# Designing a minibinder against tRNA 2-thiouridine synthesizing protein B

A tryptophan on a β-strand was the most distinctive residue of this site on tRNA 2-thiouridine synthesizing protein B from Lonepinella. Near it lay a helix bearing methionine, phenylalanine and valine, several acidic side chains, and the strand that ends the chain. Every structure and binding outcome here was predicted by computer, and none was measured in an experiment.

Target sequence: MLYTFSNAQYSATELQRYFAQLTEQDAVVLWGDGVLLMVKQVALLQHVKKGYVMQEDLIARHLQQHPNLTLLKDHIQPINMTQFVTLTEQYSPQFAL

Starting binder, a helical protein of 71 residues: SSYASRIKEAYTRGGPESYLNALDLYFRVAEELLRQGRREKAREVLEALLAAAEEVGDEERAERARRMMRL

Predicted starting complex, target first:
Amino acid sequence: MLYTFSNAQYSATELQRYFAQLTEQDAVVLWGDGVLLMVKQVALLQHVKKGYVMQEDLIARHLQQHPNLTLLKDHIQPINMTQFVTLTEQYSPQFAL
Amino acid sequence: SSYASRIKEAYTRGGPESYLNALDLYFRVAEELLRQGRREKAREVLEALLAAAEEVGDEERAERARRMMRL
């Protein structure tokens, strides 16, 4: 399953529920304002095995050198749109959150 | 696996903000598919975007989808 997060804010209860349901076969993509979860939700993201963040959206927000990207290097990797399209073809179903 | 279903699900769960975010994501997907030369797949995505935008009365995004289908 592919979980795509696009908002800077989510309820703590809902976010904890989504992350608790992740399996090793699931993936997470942070895009748009959702890249701010990389700043705000380090503890939750440290449990993600297949995590991605849109590089274009990091650059647009001046976050591409944020120290949390180094901290989360084993959990979240930056991707471009070519890689994202490939992810949308590899995972089913997909949830936009 | 319909993109139309995914767009409707985002609106049902998150309301107008989640809807606009889902549309913007799939417009970016359609643009990338066109850059790759994958016109049939891009059209599939754009038709789903058009149908969703028309259903909720978002004429701006409906017109954007129509324009992109002409590319």

The starting binder relied mostly on its second helix. Its L25, V29, E32 and L33 covered a largely hydrophobic patch that included the target's W31, M81, F84 and V85. Binder R28 formed salt bridges with target E56 and D57, and binder R38 formed one with target E89. A script chose the changes, applying each step to the best design so far.

## 1. Positions 32 and 38

Changing E to P at position 32 and R to W at position 38 made the design far less likely to bind, by the model. Binder E32 had rested against target M81, T82 and V85 and hydrogen bonded to T82, while R38, in a loop, had paired with target E89. The variant could not be placed reliably on the target. Proline tends to disrupt a helix and tryptophan cannot form a salt bridge, so either change could have been responsible.

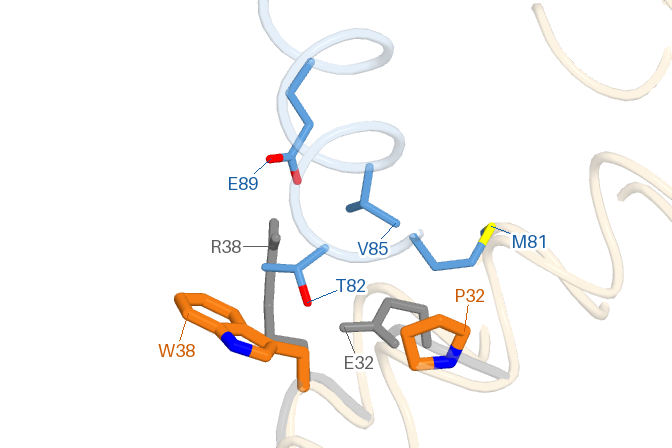
E to P at 32 and R to W at 38, laid onto the earlier pose near target M81, T82, V85 and E89, with old side chains gray, new ones orange and target residues blue. Here and below, any dashes link polar atoms that lie close in one sampled model; the discussion ignores those that don't recur across predictions.

## 2. Positions 26 and 36

With Y to R at position 26 and Q to M at position 36, both in helix 2, the design ranked lower. Binder Y26 had only grazed target Q94, whereas arginine hydrogen bonded to it, and M36 settled against target T82, which glutamine had scarcely reached. Binder R6, however, lost its contact with Q94. The new contacts brought no net benefit, and the two changes could not be judged separately.

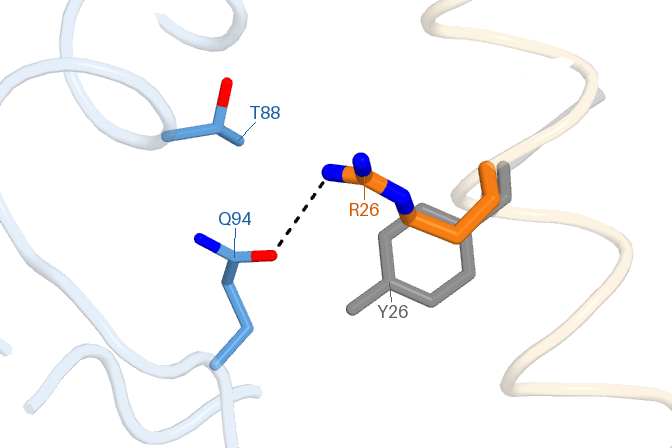
Y to R at 26, with target T88 and Q94.

## 3. Position 29

V to Y at position 29 gave a design far superior by the score. From the middle of helix 2, valine had touched only target F84. Tyrosine reached W31, M81, F84, V85 and T88, and hydrogen bonded to T88. Its ring probably filled hydrophobic space that valine had left open, with the hydroxyl finding a polar partner at the edge.

The pose also shifted. Binder R6 left target Q94 for hydrogen bonds with S6 and the backbone of L97, while binder R13 and L25 lost contact with target F95 and T4, respectively. Y29 was carried forward.

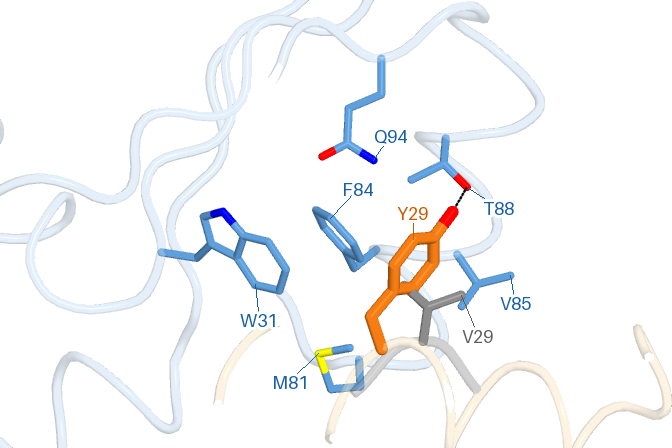
V to Y at 29, with target W31, M81, F84, V85, T88 and Q94.

## 4. Position 26

Y to P at position 26 was inferior by the score. In the shifted pose, binder Y26 lay against target W31, which proline hardly reached. Binder Y29 also lost target M81, although L25 gained target S6. The missing aromatic contact and a proline within helix 2 were both plausible costs.

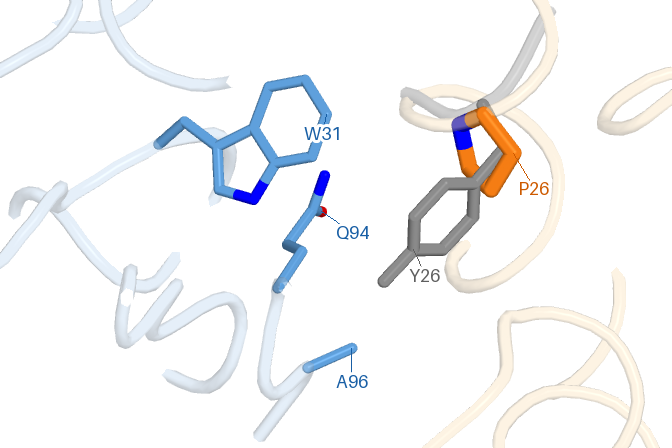
Y to P at 26, with target W31, Q94 and A96.

## 5. Position 26

After Y to W at position 26, the design ranked far lower. The binder adopted a different pose, with tryptophan against target V85 where tyrosine had met W31. Being aromatic was evidently not enough, and the larger ring may not have fitted the earlier arrangement.

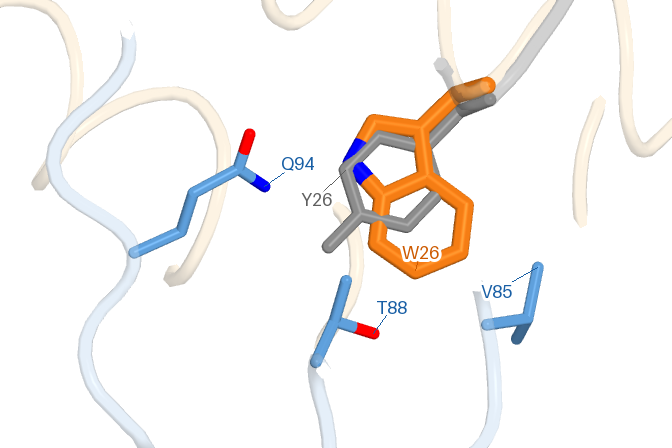
Y to W at 26, with the old binder laid onto the new pose, and target V85, T88 and Q94.

## 6. Position 36

Q to M at position 36, this time alone, made binding more likely, by the model. Near the end of helix 2, glutamine had contacted target V85, and methionine contacted both V85 and T82. Target M81 also exchanged binder Y29 for R28 as a partner. A flexible, nonpolar side chain probably suited the methyl groups of valine and threonine better than an amide did.

M36 was kept. The result cast suspicion on R26 in step 2, although that design had lacked Y29.

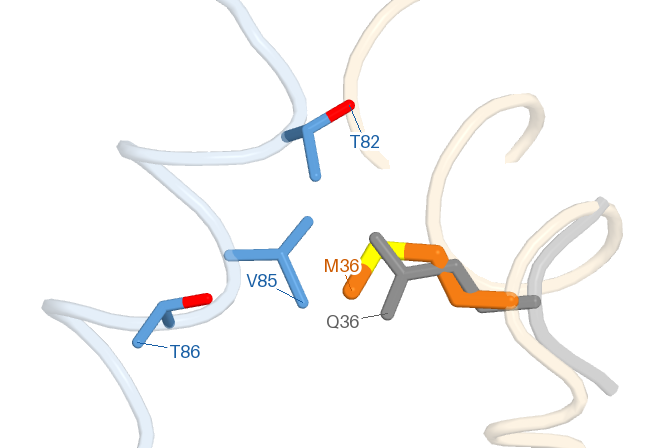
Q to M at 36, with target T82, V85 and T86.

## 7. Position 7

I to V at position 7 left the ranking about the same. Neither side chain in helix 1 made steady contact with the target, and binder R28 lost its contact with target M81 at no evident cost. I7 stayed.

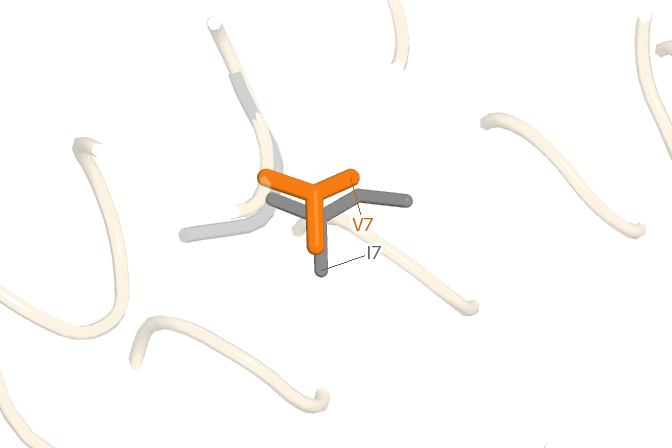
I to V at 7, with no target residue close enough to draw.

## 8. Position 64

R to M at position 64 was roughly equal by the score. This helix 4 position had no lasting target contact with either residue, which probably explained why losing its charge mattered little. The change was not kept.

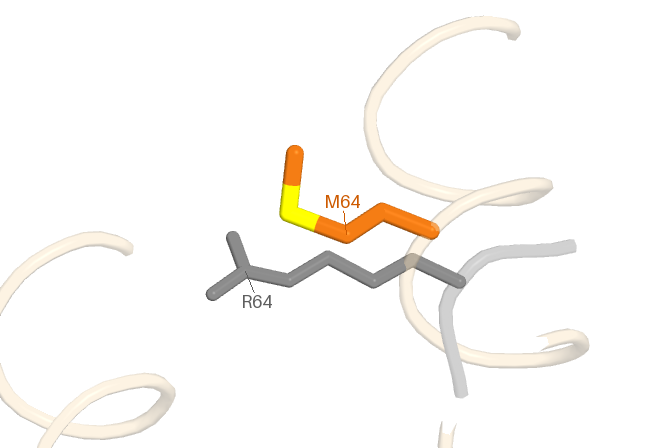
R to M at 64, with no target residue nearby to show.

## 9. Position 18

With S to A at position 18, the design was about as likely to bind, by the model. Alanine generally favors helices, but neither residue at this helix 2 position engaged the target. Binder R28 again slipped off target M81, and S18 was retained.

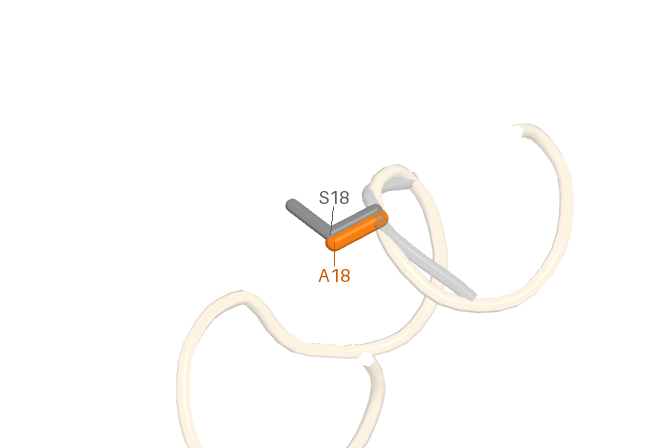
S to A at 18, with no target residue within drawing range.

## 10. Position 28

R to Q at position 28 ranked about level with the best design so far. Arginine had formed salt bridges with target E56 and D57 and leaned against E56 and M81, while glutamine only brushed the latter pair. Binder Y29 regained target M81 but lost T88, including the hydrogen bond. The salt bridges appeared dispensable here, perhaps because exposed charges are already well satisfied by water. R28 nevertheless stayed.

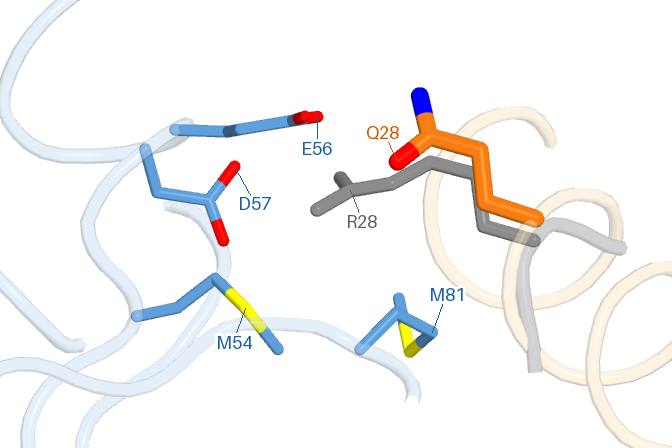
R to Q at 28, with target M54, E56, D57 and M81.

## 11. Position 29

Y to L at position 29 lowered the design's rank. Leucine touched target M81 and F84 but gave up tyrosine's contacts with W31, V85 and T88, and binder R28 lost M81. Hydrophobicity alone seemed insufficient, since leucine lacked both the reach of the ring and its hydroxyl.

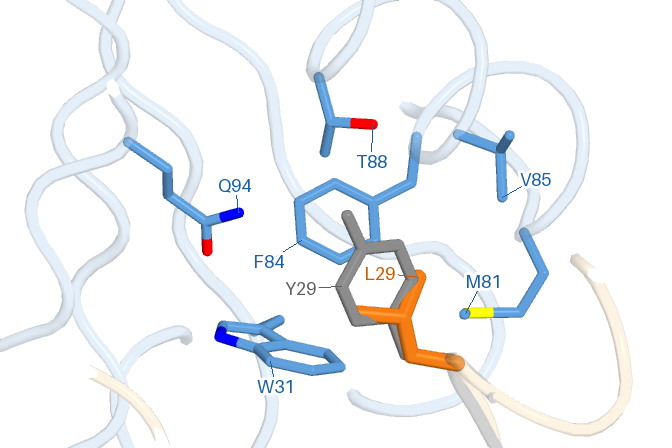
Y to L at 29, with target W31, M81, F84, V85, T88 and Q94.

## 12. Position 21

N to G at position 21 made little difference by the score. At this stage the asparagine in helix 2 only skimmed target D33, and glycine made no steady contact, so there was probably little to lose. N21 remained.

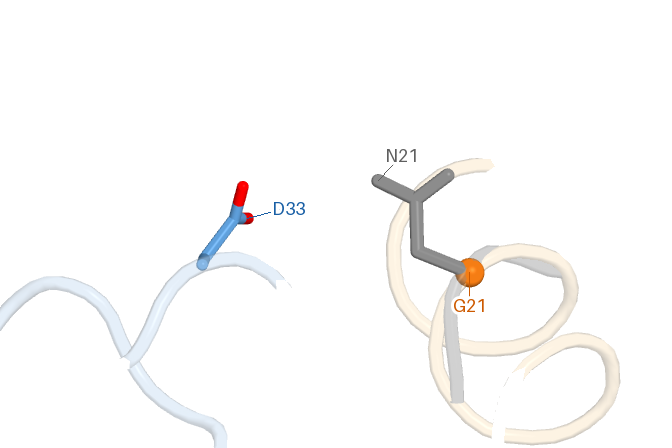
N to G at 21, with target D33.

## 13. Positions 23 and 45

Together, L to R at position 23 and V to I at position 45 ranked higher. Neither position, in helices 2 and 3 respectively, held a target contact before or after. Elsewhere, binder N21 closed on target D33 and hydrogen bonded to it, and Y29 left target T88 to hydrogen bond with Q94. The effect was presumably indirect, perhaps through the seating of the binder's helices. Neither change could be credited alone, and both were carried forward.

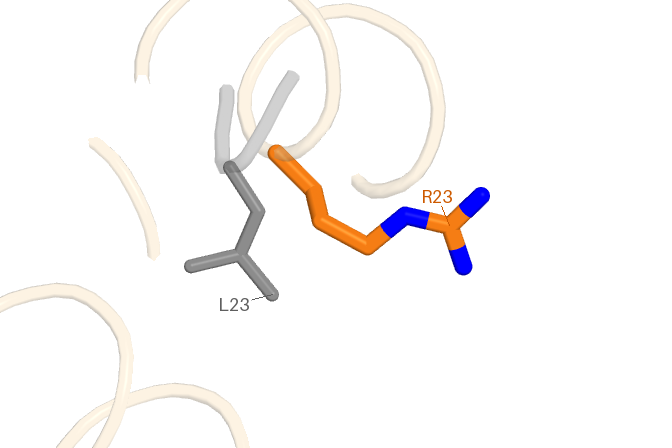
L to R at 23, with no target residue close enough to draw.

## 14. Positions 3 and 28

Y to L at position 3, combined with R to S at position 28, was far inferior by the score. Binder Y3, in helix 1, had lain against target Q94 and A96 and hydrogen bonded to Q94, whereas leucine made only glancing contact. Serine lost the salt bridges to target E56 and D57 and scarcely reached M81. Binder N21 also sat less closely against target D33.

Because glutamine had been tolerated at 28, losing Y3 was a reasonable suspect. Serine is shorter than glutamine, though, and neither change was tested alone.

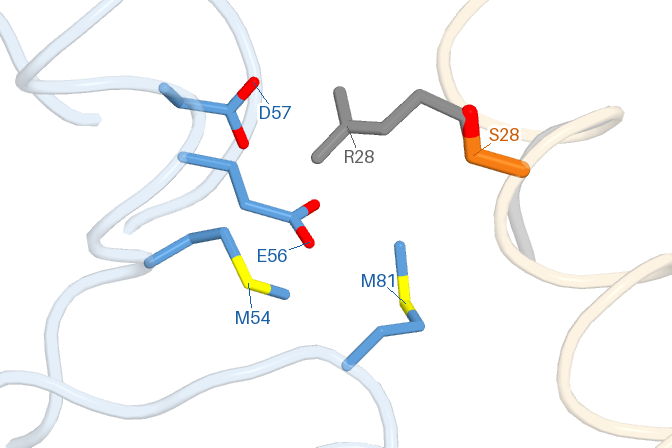
R to S at 28, with target M54, E56, D57 and M81.

## 15. Position 33

By the model, L to I at position 33 made binding far less likely. Both residues touched target V85, so the local contact did not explain the drop. Binder Y3 lost target A96 and N21 lost D33, although Y29 regained T88. Isoleucine branches next to the backbone, which may have nudged helix 2 out of its preferred seat.

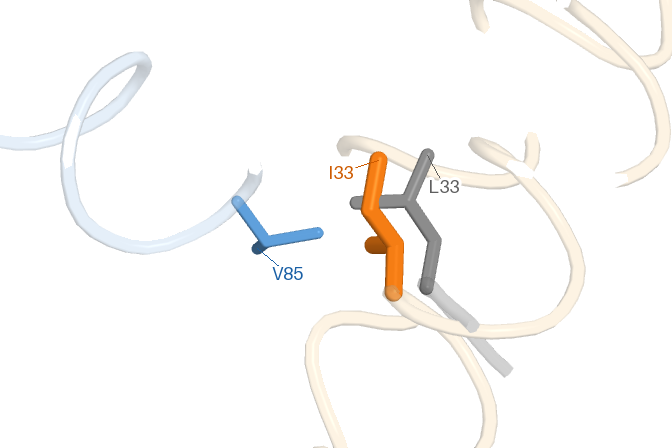
L to I at 33, with target V85.

## 16. Positions 32 and 33

The design with E to A at position 32 and L to R at position 33 ranked far lower. No dependable pose emerged. Alanine removed most of the side chain that had spanned target M81, T82 and V85, along with its capacity to hydrogen bond to T82. Arginine put a charge where leucine had met the nonpolar V85. Either could have undermined the interface.

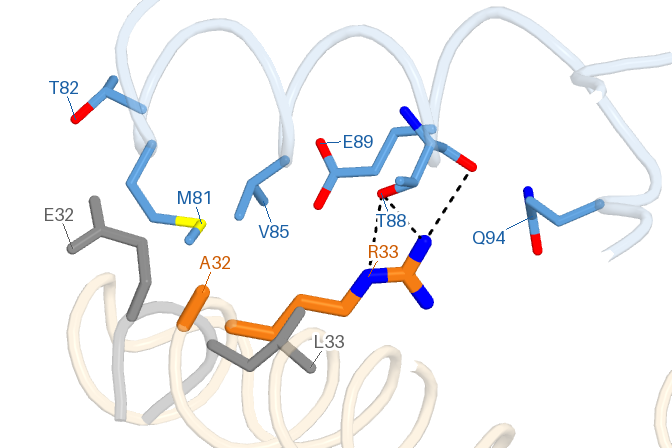
E to A at 32 and L to R at 33, with target M81, T82, V85, T88, E89 and Q94.

## 17. Positions 8 and 29

K to Y at position 8 with Y to V at position 29 proved far inferior by the score. Position 8, in helix 1, had no steady target contact either way. Binder Y29 had covered target W31, F84 and V85 and hydrogen bonded to Q94, while valine only grazed F84, V85 and T88.

The pose shifted, pulling binder Y3 off target Q94 and A96, while N21 moved to A96 and L97, and L25 to F84. Steps 3 and 11 pointed to the loss of Y29 as the likely cause, though Y8 may have contributed.

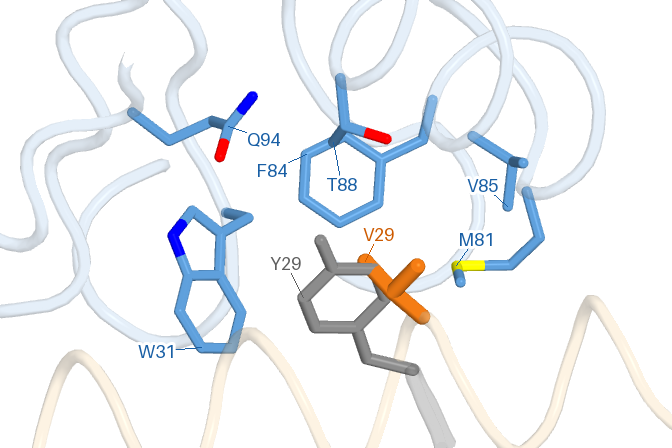
Y to V at 29, with target W31, M81, F84, V85, T88 and Q94.

## The final design

The best design overall came from step 13 and carried R23, Y29, M36 and I45. It ranked far higher than the start, and its interface was predicted with confidence.

Final sequence: SSYASRIKEAYTRGGPESYLNARDLYFRYAEELLRMGRREKAREILEALLAAAEEVGDEERAERARRMMRL

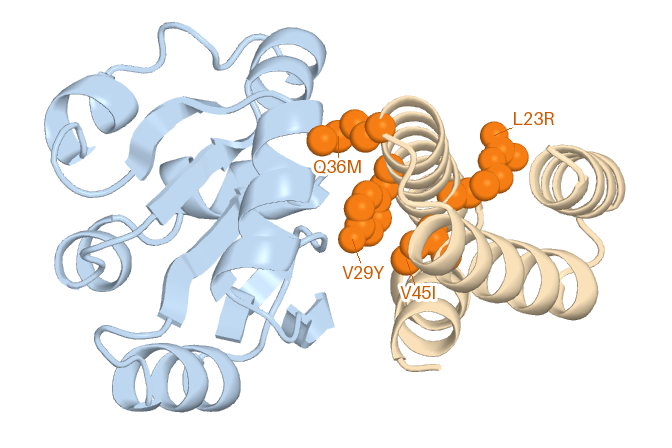
The final complex, with the target pale blue, the binder pale orange and side chains that differ from the start as orange spheres.

## What this target wants from a binder

The predictions favored a helix laid across the target's W31, M81, F84 and V85. The clearest preference was for tyrosine at binder position 29, long enough to span the patch and hydrogen bond to target T88 or Q94. Beside it, they favored tyrosine at 26 against target W31, leucine at 33 against V85, and methionine at 36 over T82 and V85. Binder L25 also covered W31 but was never varied.

At the edges, the best prediction kept binder Y3 on target Q94 and A96, E32 on T82, and R38 paired with E89, although these were only changed alongside other residues. Position 28 accepted glutamine despite the acidic residues opposite, and glycine at 21 was tolerated before N21 had bonded to target D33. Single changes away from the interface did little, while R23 and I45 helped as a pair.

The predictions argued against smaller aliphatic residues at 29, proline or tryptophan at 26, and even the conservative isoleucine at 33. They also disfavored both variants that replaced E32 along with another interface residue.